An arginine stands out on a helical face of the target, an IrrE N-terminal-like domain-containing protein from Planococcaceae, with aromatic and aliphatic side chains close by. The binder is a nanobody, numbered sequentially along its chain rather than by an antibody scheme. All structures and binding outcomes here are computed, judged from how a prediction model rates the interface, and none is measured.

Target sequence: MTRTYNNIEEYITQFLSRLGIYYPHQLNAEDIASRLGLGIYYLPFESMFIDGNFFIDIRKNDAEQWEDFGHELCHALWHAGDQAIIPISMRDYQEWKADNFAQHLCIPTFMLDRLEMPNTDKRAIWLIVETFGVTWEFAEKRLRQYMQNLMYR

Starting nanobody: QVQLQESGGGLVQAGGSLRLSCAVSGSIFSLSFLDWYRQAPGKQRELVASLLSARITIYADSVKGRFTITRDNAKNTVYLQMNSLKPEDTAVYYCHADDRADFFSDDPEEYWGQGTQVTVSS

Co-folded model of the target and the binder:
Amino acid sequence: MTRTYNNIEEYITQFLSRLGIYYPHQLNAEDIASRLGLGIYYLPFESMFIDGNFFIDIRKNDAEQWEDFGHELCHALWHAGDQAIIPISMRDYQEWKADNFAQHLCIPTFMLDRLEMPNTDKRAIWLIVETFGVTWEFAEKRLRQYMQNLMYR
Amino acid sequence: QVQLQESGGGLVQAGGSLRLSCAVSGSIFSLSFLDWYRQAPGKQRELVASLLSARITIYADSVKGRFTITRDNAKNTVYLQMNSLKPEDTAVYYCHADDRADFFSDDPEEYWGQGTQVTVSS
């Protein structure tokens, strides 16, 4: 069986489709939280998700806040337990999963597939930053993942 | 391999209630999305309700406040409670599941039940 998308790419596609989100301009933390029936608040402490509410660190810039939202959304979807009572190795796995989820939620593969990607890395990263409202380092990491996965499709 | 079997459909008068069940063979914990879709004659299949996680649900606007999706992990069963039914709710209802969220899944597939007919008479 030949796979077009890997598991997280397919999950994000199906997740966003259920929310009616198909284009980069629809990627907005407040709109997504609203569509999920969840609260969102901006406060001066480290971002977290508790009891159906996102708390996003207001001390960060807009792009970093968007990335934090993606990270915390993963916790809202899969990591419902108290992380203080699970093994440290399980906690590290959950954080890795949340970081990877954030990369794919904020920069979905099916939306990247529709872009006319420049053939130089710097211009491609710049396009991703402008299109998806993320930081340079975040876009660079995602581009490397995307190009590696595209080569092996 | 996951298999889905719907039950609980039937004929009901407008304003009535039905509860659909979807028995899931295999582990329900490995499934990323648990959904109900419906297809009325001559219409496209549409999403009715989705369990995006244990605690997060979404609904089509046409059914909000009337339908509730739940799961019973002990019974490996997903339910759709349908209240205040209208003739417009008449359709074949399909259970749907998707296991593509787990990086370690050996069989990342989507699964459909065969459907159960719901008919709401005026």

## Round 1: D35Q

The binder's D35, in CDR1, forms a salt bridge with that arginine, target R18. With D35Q, what follows is a large predicted impairment of binding. No reliable pose emerges. Glutamine is longer and uncharged, so the lost charge pairing is a likely cause.

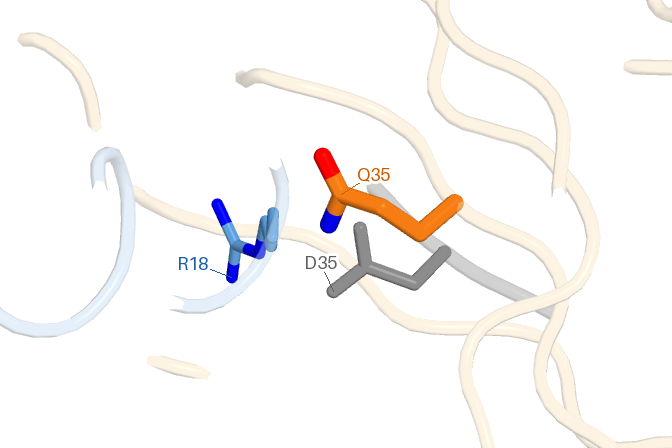
D35Q beside target R18, with the old side chain gray, the new one orange and target residues blue. Each close-up shows one of several predicted models, with close polar atoms joined by dashes; only those that persist from model to model count as bonds in the text.

## Round 2: D35L and R55M

D35L replaces the same partner of target R18, while R55M replaces a CDR2 arginine resting against target A80. The pair is expected to weaken binding severely. Again the complex cannot be modelled with confidence. Losing the acid would fit round 1, but the effect of R55M cannot be separated.

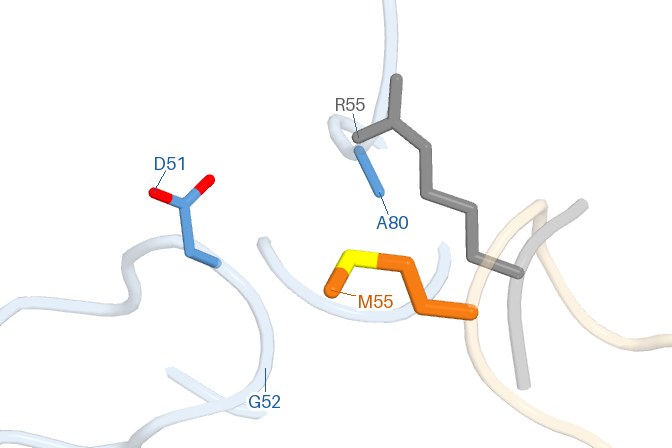
R55M with target D51, G52 and A80.

## Round 3: F33M and D98S

In CDR1, F33 lies against target Y11, Q14, F15 and R18; in CDR3, D98 only grazes target Q14. For the F33M and D98S variant, predicted affinity falls sharply. No dependable pose remains. Methionine may fill this broad patch less well than a ring, though either substitution could be responsible.

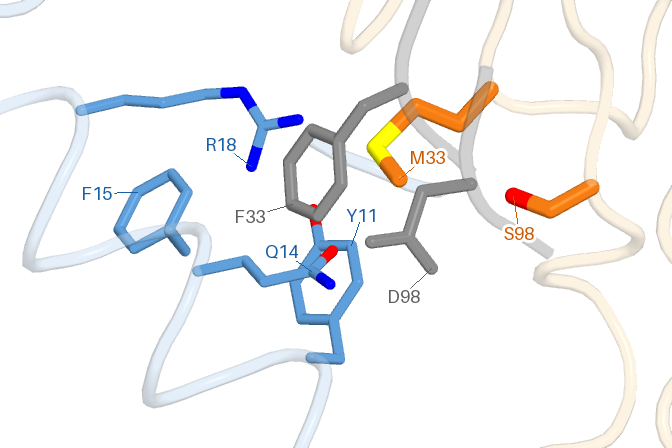
F33M and D98S with target Y11, Q14, F15 and R18.

## Round 4: D98E

D98E lengthens the acid that grazes target Q14 by one methylene. It seems to enhance predicted affinity, and this variant becomes the current lead. E98 packs against target Q14 and forms a salt bridge with R18, probably thanks to its longer reach. The pose shifts: binder R100 meets target Y11, while binder F103 gains contact with target F101 and a backbone hydrogen bond with I8.

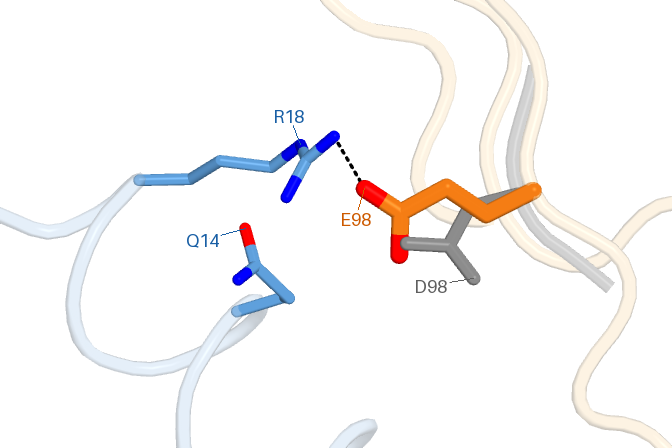
D98E with target Q14 and R18.

## Round 5: F103L

The CDR3 residue F103 nestles among target I8, W78 and F101. For F103L, the computed verdict is unfavorable. Leucine makes no lasting contact, and binder R100 leaves target Y11. In this version of the loop, the smaller side chain apparently fails to stay seated.

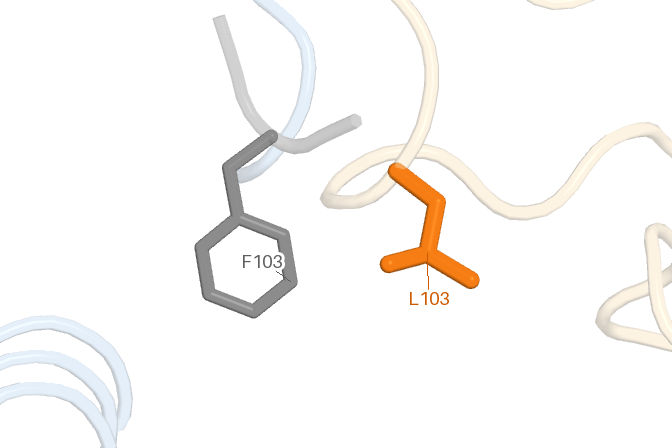
F103L, with the old binder laid onto the new pose and no target residue near enough to draw.

## Round 6: S105G

S105G removes the side chain of a CDR3 serine that brushes target N7. The predicted result is impaired binding. G105 hydrogen-bonds to target N7 through its backbone, but binder F103 loses its backbone bond to target I8, and binder F104 its packing there. Glycine's flexibility may unsettle the loop.

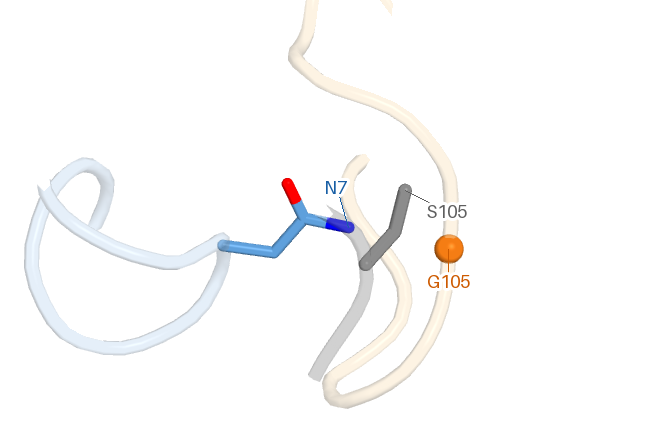
S105G with target N7.

## Round 7: D102G

D102, also in CDR3, has no persistent target contact. D102G is expected to weaken binding greatly. Glycine scarcely reaches target N7, while binder F103 loses its backbone bond to target I8 and its contact with F101. The aspartate probably helps shape the loop that presents its neighbors.

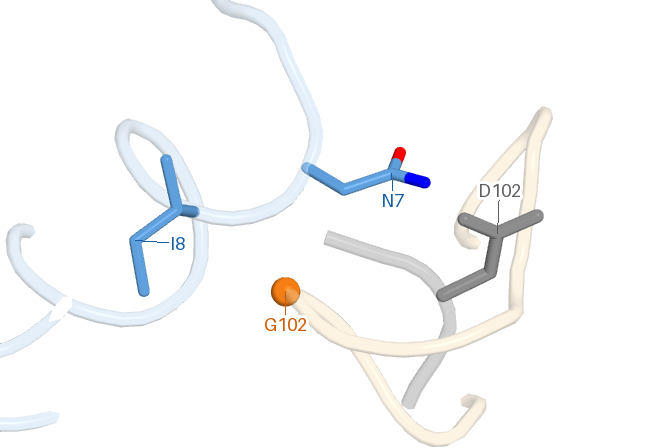
D102G near target N7 and I8, with the old binder laid onto the new pose.

## Round 8: D106Y

D106 is another CDR3 aspartate without a steady partner on the target. For the D106Y variant, predicted affinity falls below the current lead's. Tyrosine only skims target R3 and N7. Binder P108 gains target E10, but binder F104 leaves target I8, so the added bulk may disturb more than it buries.

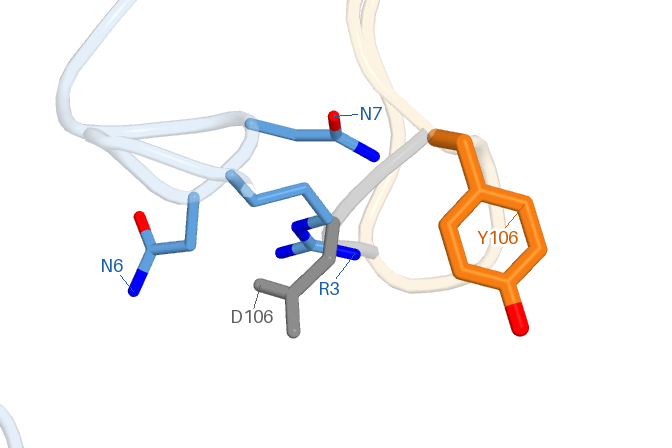
D106Y with target R3, N6 and N7.

## Round 9: R100S

R100S shortens the CDR3 residue lying against target Y11. It seems to diminish predicted affinity. Serine touches target N7 and Y11, and CDR2 gains hydrogen bonds, but the binder loses E98's salt bridge with target R18 and F103's backbone bond to target I8. A larger side chain may be needed to keep CDR3 in register.

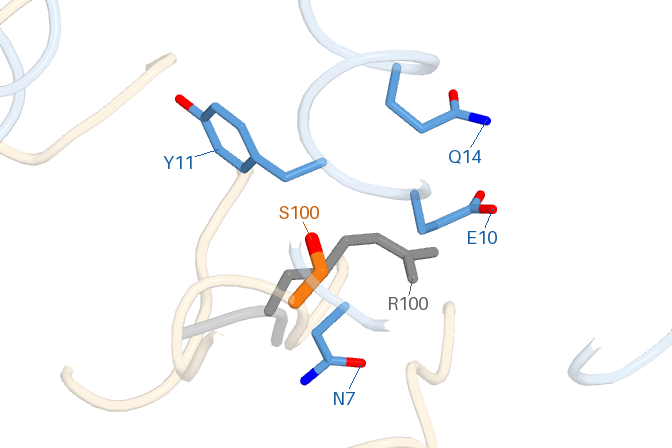
R100S with target N7, E10, Y11 and Q14.

## Round 10: R100Y and F103L

R100Y replaces the arginine on target Y11, and F103L the ring among target I8, W78 and F101. The computed verdict is favorable, and both substitutions enter the current lead. Y100 lies along target N7, E10 and Y11, with a backbone hydrogen bond to N7. L103 keeps the phenylalanine's contacts and adds target Y11 and K97. Since F103L alone fared worse, tyrosine plausibly positions the loop so that leucine fits, although R100Y is not tested alone.

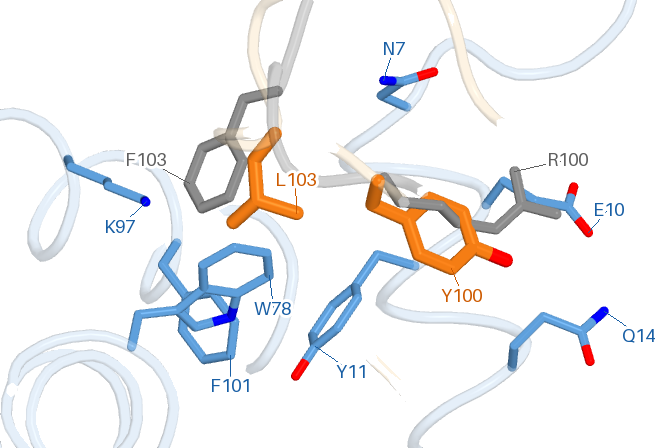
R100Y and F103L with target N7, E10, Y11, Q14, W78, K97 and F101.

## Round 11: S50Q and L103E

S50, in CDR2, sits at the edge of target R18, and L103 occupies the pocket lined by target I8, Y11, W78 and F101. With S50Q and L103E comes a large predicted impairment. The pose shifts, and Q50 packs on target R18. E103 hydrogen-bonds to target N100 but abandons the aromatic residues. A charge probably suits this greasy pocket poorly, though S50Q may share the blame.

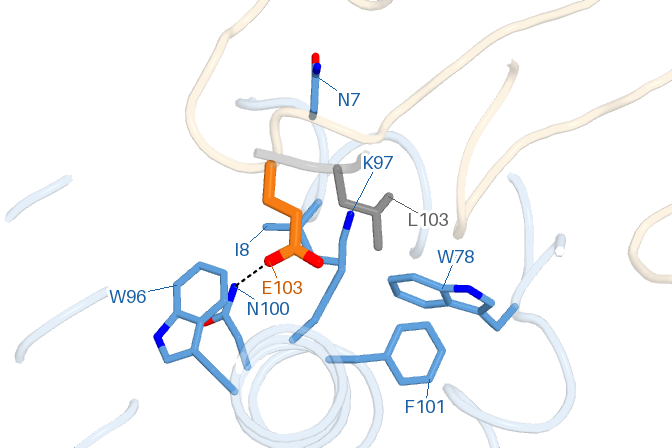
L103E with target N7, I8, W78, W96, K97, N100 and F101.

## Round 12: F104H

The binder's F104, in CDR3, contacts target I8, W96, K97 and N100. F104H is expected to leave binding about as it is, and the current lead stands. Histidine packs against target Y93 and W96 and hydrogen-bonds to Y93, while binder L103 loses part of its hold. These changes may roughly cancel.

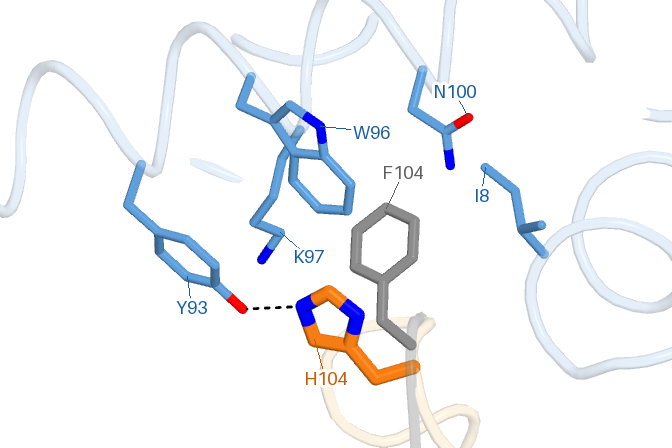
F104H with target I8, Y93, W96, K97 and N100.

## Round 13: I58M

In CDR2, I58 rests on target R18 and L19. For the I58M variant, predicted affinity falls. Methionine keeps only L19, and binder L52 loses target F15. The stiffer, branched isoleucine likely fits this patch more snugly.

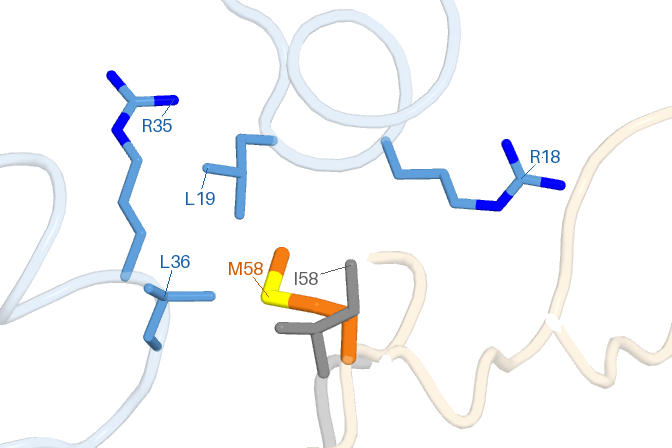
I58M with target R18, L19, R35 and L36.

## Round 14: E98Q and D107H

E98 forms a salt bridge with target R18, while D107, in CDR3, lightly touches target N7. E98Q with D107H seems to diminish predicted affinity. Q98 packs on target Q14 and offers R18 a neutral hydrogen bond, and H107 finds no stable partner. The missing charge pair may matter, but neither substitution is isolated.

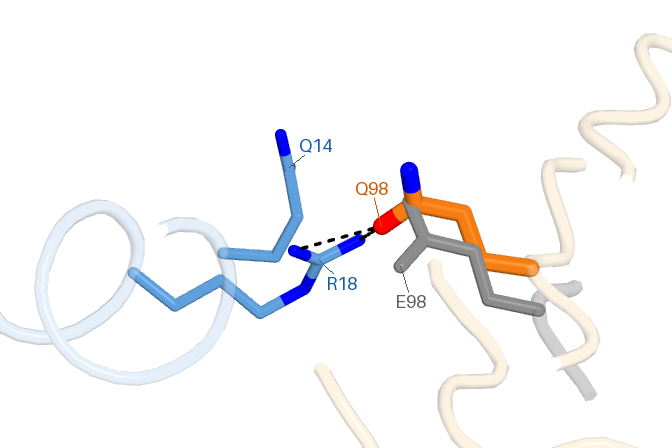
E98Q with target Q14 and R18.

## Round 15: E98N

E98N changes only the glutamate paired with target R18. The computed verdict is unfavorable. Asparagine hydrogen-bonds to R18, and binder L103 loses target F101. Taken with the aspartate and glutamine variants, this suggests that position 98 benefits from both length and negative charge.

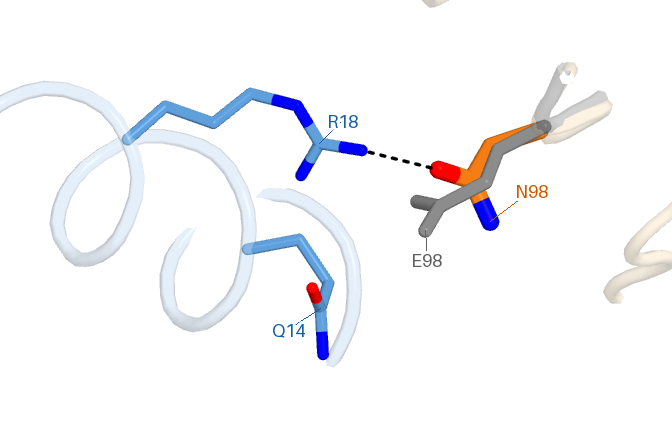
E98N with target Q14 and R18.

## Round 16: F104M

F104M puts a flexible chain in place of the ring that contacts target I8, W96, K97 and N100. What follows is a predicted enhancement, and the substitution is kept. Methionine packs only on target W96, but binder S50 now hydrogen-bonds to target R18, and the backbones of binder S105 and D107 bond to target N7. The gain may come from letting the loop settle, since the residue's own contacts do not explain it.

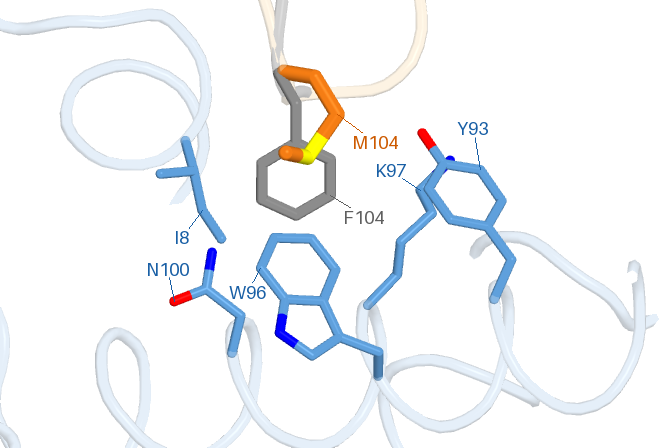
F104M with target I8, Y93, W96, K97 and N100.

## What the target wants

The best design carries D98E, R100Y, F103L and F104M. It is predicted to bind far better than the starting nanobody, with a confidently modelled interface.

Final nanobody: QVQLQESGGGLVQAGGSLRLSCAVSGSIFSLSFLDWYRQAPGKQRELVASLLSARITIYADSVKGRFTITRDNAKNTVYLQMNSLKPEDTAVYYCHAEDYADLMSDDPEEYWGQGTQVTVSS

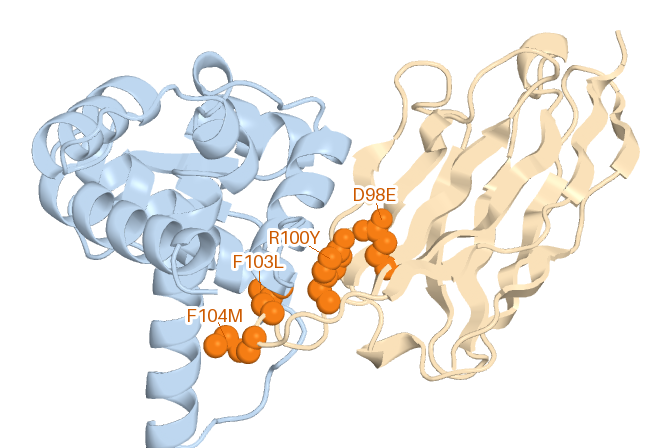
The whole final complex, with the target pale blue, the binder pale orange and side chains that differ from the start as orange spheres.

The predictions favor acids around target R18: aspartate at binder position 35 and the longer glutamate at 98. Nearby they favor nonpolar packing, with binder F33 across target Y11 and F15, and branched I58 against target R18 and L19.

In CDR3, they favor tyrosine at 100, along target N7, E10 and Y11, together with leucine at 103 in the pocket of target I8, Y11, W78 and F101. Position 104 needs no aromatic ring, and does best with methionine against target W96. Backbone hydrogen bonds to target N7 complete the fit.

The changes to avoid, by these predictions, are neutralizing either acid at target R18, shrinking binder position 100 to serine, placing glycine at 102 or 105, adding bulk at 106 and, less certainly, putting a charge at 103.